Fitting a nanobody to the helical face of a PIN domain

A largely helical protein surface poses a mixed chemical problem. Leucines lie beside lysines and glutamates, so a binder has to cover hydrocarbon without stranding polar groups away from water. Here the surface belongs to a PIN domain-containing protein from Moraxellaceae, and the binder is a nanobody with binding loops CDR1, CDR2 and CDR3. All structures and binding changes described are computational predictions, not observations.

Target sequence: MYLLDTHIVIWLAQEPQKLNERLKALLLNKSIKVYFSTVNLWEVAIKKALGKADFDIDVKLLYQHLIENWYVQLPVLSRHCLLVQNLPLYHKDPFDKLIIAQTMSENFTLITKDTIIPQYPNLKLF

Starting nanobody: QVQLVESGGGLVQAGGSLRLSCAVSGRTFRRFVIGWFRQAPGKEREFVAGITPVGSRTYVADSAKGRFTISRDNAKNSVYLQMDSLKPEDTALYYCAALLGLLSGAKWSVSEMDYWGQGTQVTVSS

Structure prediction before any mutation:
């Protein structure tokens, strides 16, 4: 089971041509469950509210399209938040920390373009 | 497998109308941004019209604006191009193409599309 990071969600919404062939093959496989996090929606909403350049994303439409396109919502649970305190201090971005904690807690594989993510002991990367 | 099959081409008088259909196989139809492209003899393939997965946004090239309308029917896994007020310059092989995505902020370029149909010929006589 796979979890999208926010950059991949933004690519799906705005720049789908940036998806590589390996990722496209994964997303087209109907036997594979691909999750998005409520944290993805929250991060996009905050970035849009702050007027970050190059965003033309309606977050309500983004949520609707994710559900209608067979992506599964992963809500934030207390166990996800609690796991954050046990993570190494590699990242300062709270969105990344919580997504990493969710990935580890659910034993998912994280789909990310971030090549700087430290190797966490129990973090699976696509 | 993803397969796209175009239909509805033919010979029509200038000022006439045609409706092209693109049937898309598979359960992943809703995950596709769908576009129509055309290639006139001796010319490069060019964008004509595109539609987002849910159909919330449409895009039409300047050369076809006001004359062509794109729509999708998710129940029939089909996309339609209604072509009105046809001109001899519209004579081309028309292709349906698909790109995996959610919302279209995509560049509508030939190199960015993942899957292509075989094309349907439209000929507009004077």
């Amino acid at each position: 089971m796979y979890l999208l990071d926010t950059h991949i969600v933004i690519w799906l919404a705005q720049e789908p041509q940036k998806l590589n062939e390996r990722l496209k093959a994964l997303l087209l496989n109907k036997s594979i469950k691909v999750y998005f996090s409520t944290v993805n929606l929250w991060e996009v909403a905050i970035k849009k509210a702050l007027g970050k350049a190059d965003f033309d994303i309606d977050v309500k439409l983004l949520y609707q399209h994710l559900i209608e396109n067979w992506y599964v919502q992963l809500p934030v649970l207390s166990r996800h938040c609690l796991l954050v305190q046990n993570l190494p201090l590699y990242h300062k971005d709270p969105f990344d920390k919580l997504i990493i904690a969710q990935t580890m807690s659910e034993n998912f594989t994280l789909i990310t373009k971030d090549t700087i993510i430290p190797q966490y002991p129990n973090l699976k990367l696509f | 497998q993803v397969q796209l099959v175009e239909s509805g081409g033919g010979l029509v008088q200038a000022g006439g109308s045609l409706r092209l259909s693109c049937a898309v196989s598979g359960r992943t139809f809703r995950r596709f941004v769908i576009g129509w492209f055309r290639q006139a003899p001796g010319k490069e393939r060019e964008f004509v019209a595109g539609i987002t997965p849910v159909g919330s946004r449409t895009y039409v090239a300047d050369s076809a604006k006001g004359r062509f309308t794109i729509s999708r029917d998710n129940a029939k896994n089909s996309v339609y191009l209604q072509m009105d007020s046809l001109k001899p310059e519209d004579t081309a092989l028309y292709y349906c193409a698909a790109l995996l995505g959610l919302l279209s902020g995509a560049k509508w370029s030939v190199s960015e599309m993942d899957y292509w149909g075989q094309g349907t010929q439209v000929t507009v006589s004077s």

Residues are numbered sequentially along each chain, not by an antibody scheme. Each design is compared with the parent sequence, the best one up to that point.

The first design changes valine 54 to lysine in CDR2, and predicted affinity rises. Valine rests against the target's His65 and Glu68. Lysine keeps the Glu68 contact, reaches Trp70 and hydrogen-bonds to the backbone of Ile67, plausibly helped by its length and polar tip. Meanwhile, binder Arg30 engages the target's Lys30 and Trp70, and binder Arg27 no longer sits near the like charge of Lys30. The swap is kept.

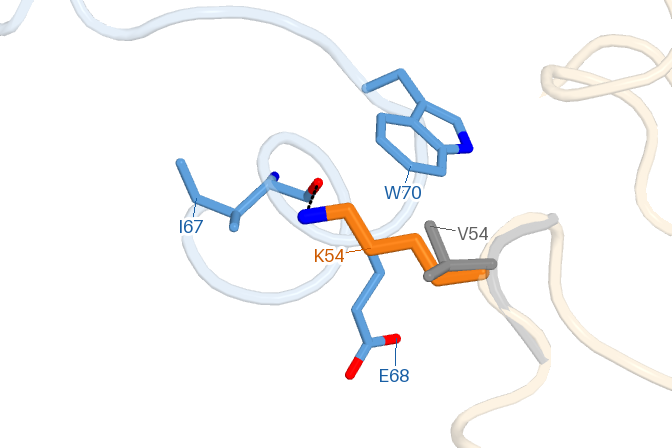
Valine 54 (gray) to lysine (orange), with target Ile67, Glu68 and Trp70 in blue. Dashes in these pictures mark polar contacts in a single prediction; only those that persist from model to model count as bonds in the text.

The next design combines threonine 28 to tyrosine and phenylalanine 32 to leucine in CDR1 with leucine 100 to tyrosine in CDR3. Together they are expected to hurt. Position 28 loses its hydrogen bond to the target's Leu28 backbone and its contacts with Asn29 and Lys30, while position 32 still touches Leu28. Tyr100 spreads onto target Pro16 and Leu19, but binder Leu99 leaves Pro16 and binder Arg31 loses its bond to Trp70. No single swap can be blamed, and all are dropped.

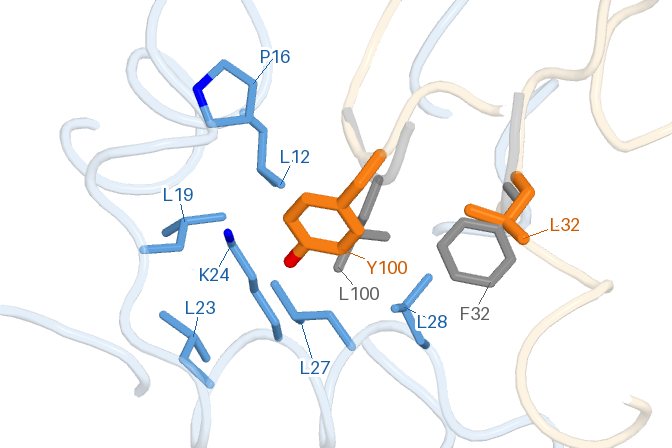
Leucine 100 to tyrosine and phenylalanine 32 to leucine, near target Pro16, Leu19, Leu27 and Leu28.

With leucine 102 to serine in CDR3, predicted affinity falls sharply. Leucine nestles among the target's Leu12, Ala13, His65, Leu66 and Asn69, and its backbone bonds to that of Leu12. The variant cannot be placed reliably on the target. A small polar side chain probably leaves this hollow unfilled. Leucine stays.

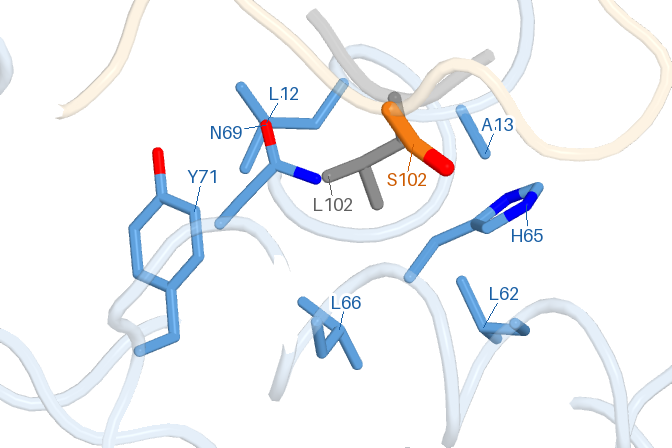
Leucine 102 to serine, overlaid on the parent's pose among target Leu12, Ala13, His65 and Leu66.

Changing glutamate 112 to tryptophan, also in CDR3, leaves predicted affinity about level. The glutamate has no lasting partner, whereas the indole lies against target Gln14 and Pro16, and binder Tyr59 gains a hydrogen bond to His65. These added contacts bring no evident benefit, and the swap is set aside.

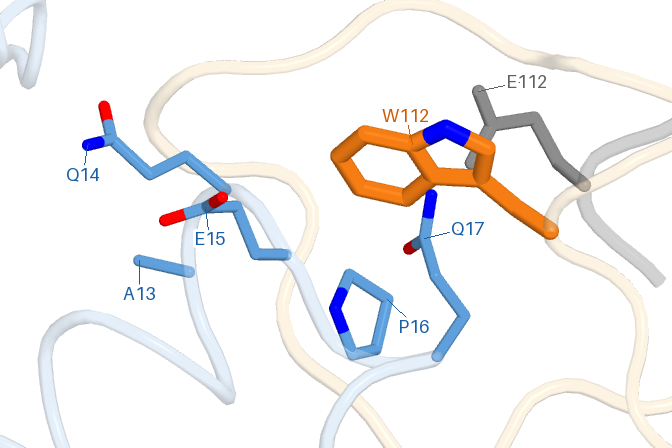
Glutamate 112 to tryptophan, beside target Gln14, Pro16 and Gln17.

In CDR1, arginine 31 to phenylalanine is expected to hurt. Arginine hydrogen-bonds to the target backbone at Leu27, Asn69 and Trp70 while lying against Trp70 and Tyr71. The variant has no dependable bound arrangement. A phenyl ring offers a flat surface but no hydrogen-bond donors, a likely reason it cannot substitute. The parent sequence stands.

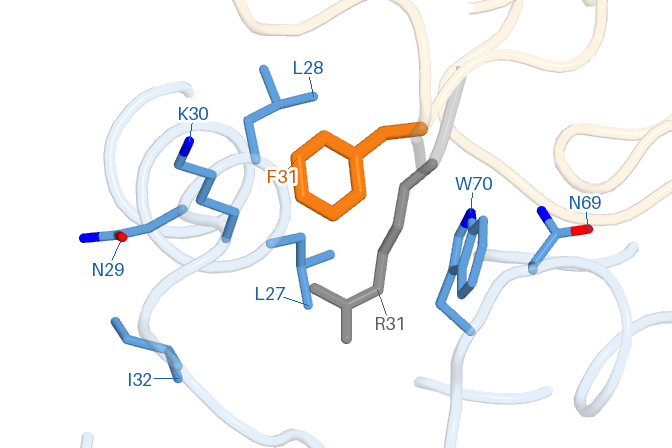
Arginine 31 to phenylalanine, with target Leu27, Asn69 and Trp70.

When the swap is aspartate 114 to histidine in CDR3, predicted affinity rises. Aspartate forms a salt bridge with target Lys24. Histidine gives this up, settles against Lys24 and Pro16, and bonds to the Pro16 backbone. Nearby, the backbones of binder Ser111 and Glu112 gain bonds to target Gln17. A closer-fitting loop may be worth more than an ion pair that water can screen. His114 joins the parent sequence.

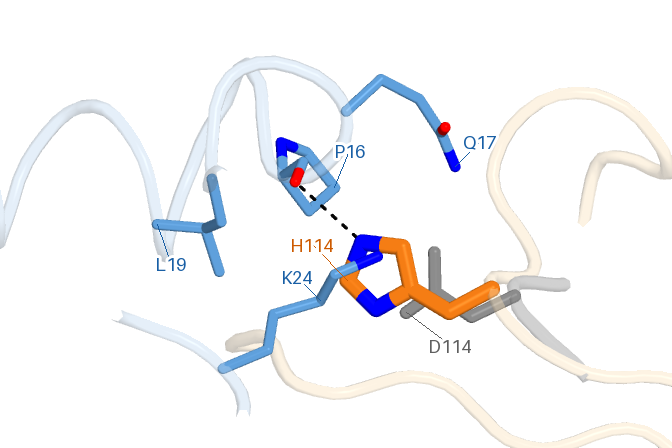
Aspartate 114 to histidine, with target Pro16, Gln17 and Lys24.

Leucine 100 to isoleucine in CDR3 is expected to help. Both isomers touch the target's Lys24, Leu27 and Leu28, but isoleucine also reaches Leu19. The earlier tyrosine reaches Leu19 too, in a design that fares worse, so the advantage may lie in a compact shape that fits without disturbing its neighbors. Ile100 is carried forward.

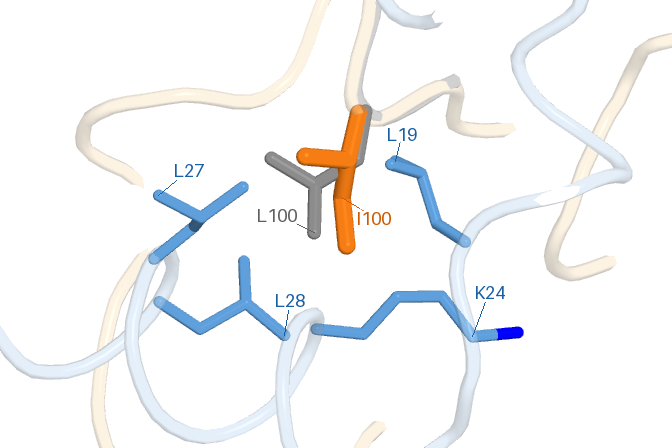
Leucine 100 to isoleucine, against target Leu19, Lys24, Leu27 and Leu28.

Further along CDR3, leucine 103 to isoleucine makes little difference to predicted affinity. Leucine only grazes target His65, and isoleucine bonds to it through the main chain. Neither side chain appears to contribute much, and the parent keeps leucine.

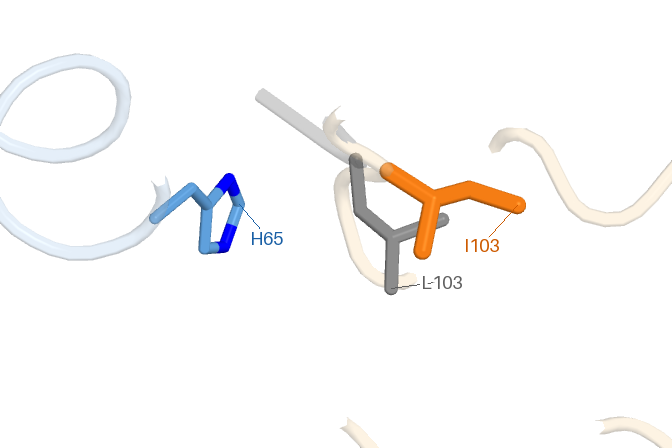
Leucine 103 to isoleucine, next to target His65.

Arginine 57 to lysine in CDR2 is expected neither to help nor to hurt. A hydrogen bond to target Gln64 gives way to contact with Glu68, with the positive charge preserved. The trade seems even, and arginine remains.

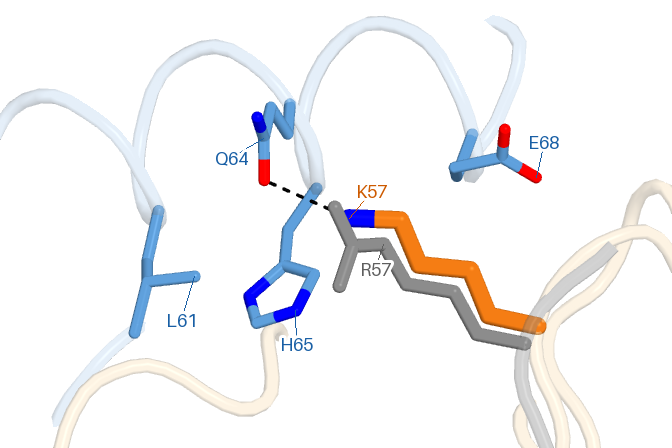
Arginine 57 to lysine, near target Gln64, His65 and Glu68.

The following design changes arginine 31 to glutamine in CDR1, and predicted affinity falls steeply. Glutamine merely touches target Leu28, giving up the backbone bonds to Leu27, Asn69 and Trp70 along with the packing around Val34 and Tyr71. Binder Arg30 and Lys54 also lose bonds. Taken with the phenylalanine result, this suggests that the site needs arginine's reach and its broad array of donors together. The swap is discarded.

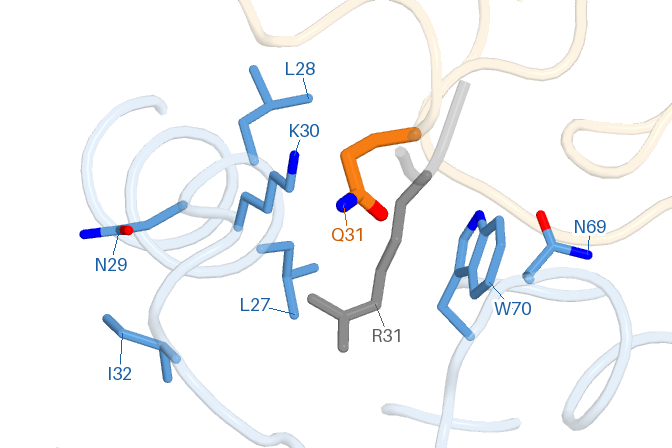
Arginine 31 to glutamine, with target Leu27, Leu28, Asn69 and Trp70.

Predicted affinity holds steady with glycine 55 to asparagine in CDR2. Glycine makes no consistent contact, while asparagine bonds to target Glu68 through both side chain and backbone. However, binder Ser56 loses its bond to Glu68, and Lys54 its bond to Ile67. Gains and losses apparently cancel, and glycine stays.

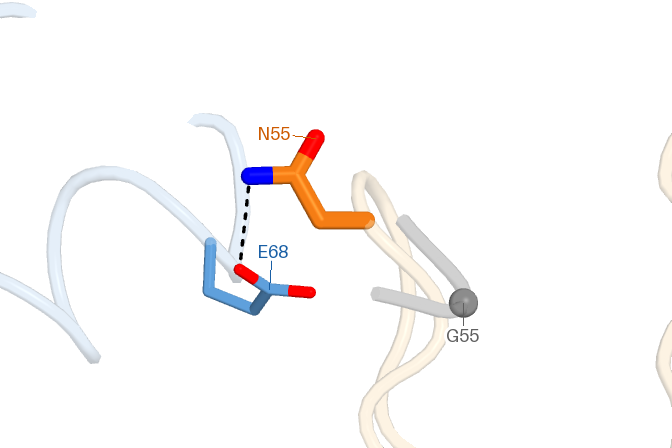
Glycine 55 to asparagine, beside target Glu68.

Another design joins lysine 54 to valine in CDR2 with leucine 103 to isoleucine and glutamate 112 to tryptophan in CDR3. Predicted affinity is essentially unchanged. Valine loses the bond to target Ile67 but retains the contacts with Glu68 and Trp70. Ile103 again bonds to His65, and Trp112 covers Gln14 and Pro16. The contacts do not settle why undoing the earlier lysine swap costs nothing here, and its value may depend on context. The parent sequence is retained.

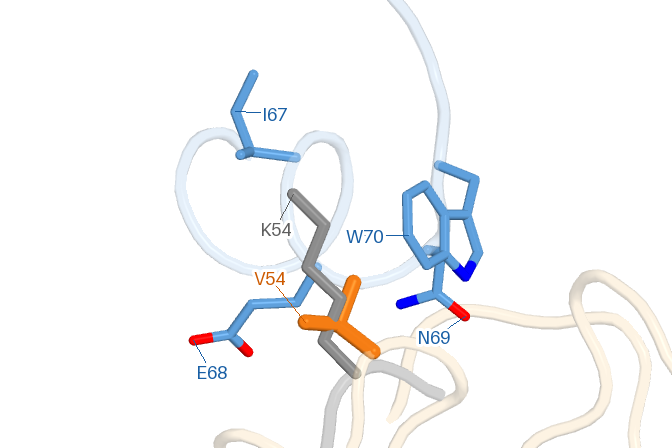
Lysine 54 to valine, with target Ile67, Glu68 and Trp70.

Made together, lysine 54 to tryptophan in CDR2 and glutamate 112 to glutamine and methionine 113 to tyrosine in CDR3 are expected to hurt. Trp54 stays against target Glu68 and Trp70 but lacks the Ile67 bond. Gln112 bonds to target Gln14 in place of Gln17, and Tyr113 finds no stable partner where methionine brushes Gln17. Binder Arg30, Arg31 and Tyr59 also shed contacts. The cost cannot be assigned to one swap, and none is kept.

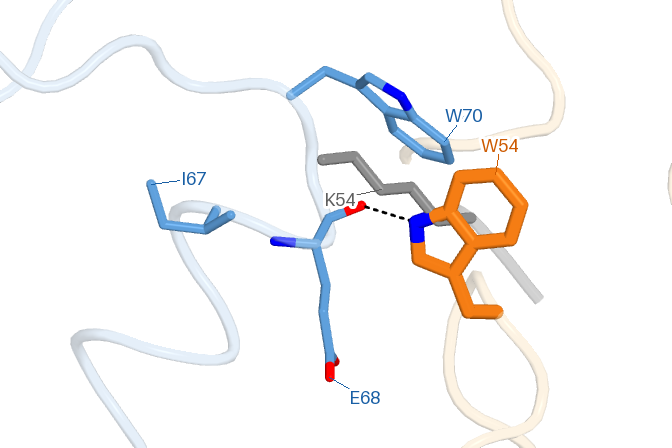
Lysine 54 to tryptophan, with target Ile67, Glu68 and Trp70.

For glutamate 112 to isoleucine in CDR3, predicted affinity scarcely moves. Isoleucine keeps the contact with target Pro16 but not the bond to Gln17. Binder residues 104 to 106 gain bonds to His65 and Ala13, while Lys54 loses one to Glu68. As with tryptophan, the position seems tolerant. Glutamate remains.

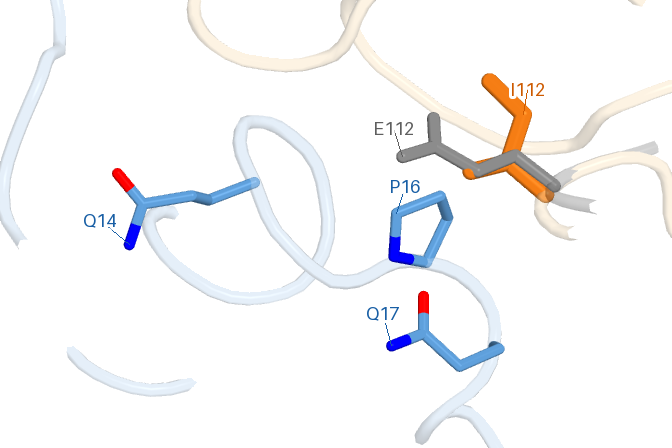
Glutamate 112 to isoleucine, near target Gln14, Pro16 and Gln17.

Within CDR3, leucine 103 to isoleucine, serine 104 to isoleucine and serine 111 to aspartate come together, and predicted affinity rises. Ser104 touches only target Leu62, whereas Ile104 spans Ala13, Leu61, Leu62 and His65. Ile103 bonds to His65 through its backbone, and Asp111 preserves serine's backbone bond to Gln17. The backbone of binder residues 54 to 56 also gains bonds to target Glu68. Wider hydrophobic coverage by Ile104 is a plausible cause, although that swap is never tested alone. All three are adopted.

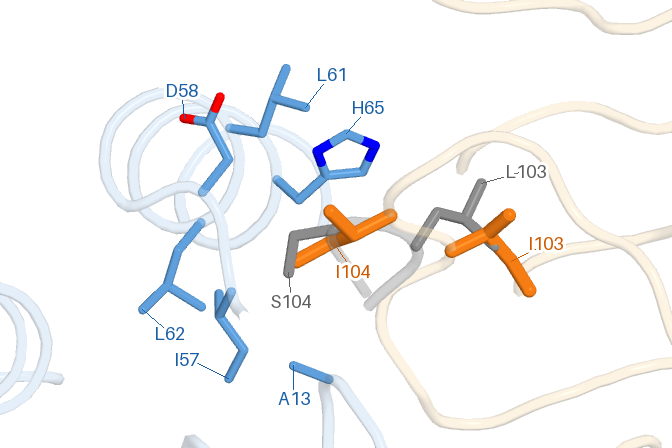
Serine 104 to isoleucine and leucine 103 to isoleucine, with target Ala13, Leu61, Leu62 and His65.

This design is the best overall, carrying Lys54, Ile100, Ile103, Ile104, Asp111 and His114. Its interface is modelled with confidence, and its predicted affinity is far above that of the starting nanobody.

Final sequence: QVQLVESGGGLVQAGGSLRLSCAVSGRTFRRFVIGWFRQAPGKEREFVAGITPKGSRTYVADSAKGRFTISRDNAKNSVYLQMDSLKPEDTALYYCAALIGLIIGAKWSVDEMHYWGQGTQVTVSS

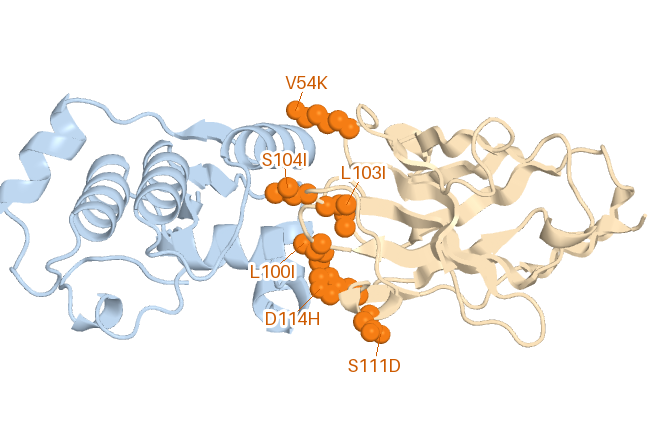
The final complex, with the target pale blue, the binder pale orange and the changed side chains as orange spheres.

Against this target, the predictions favor a binder anchored by Arg31, which bonds to the target backbone at Leu27, Asn69 and Trp70, and by Leu102, which sits between target Leu12 and Leu66. Around these they prefer branched hydrocarbon: isoleucine at 100 against the target's Leu19, Leu27 and Leu28, and probably at 104 against Leu61 and Leu62. Histidine suits position 114 better than aspartate. In CDR2, which gathers hydrogen bonds around target Glu68, lysine at 54 is favored in at least one setting. Binder positions 55, 57, 103 and 112 tolerate the single swaps tried. The predictions argue against replacing Arg31, making position 102 small and polar, or counting on added aromatic bulk to improve the fit.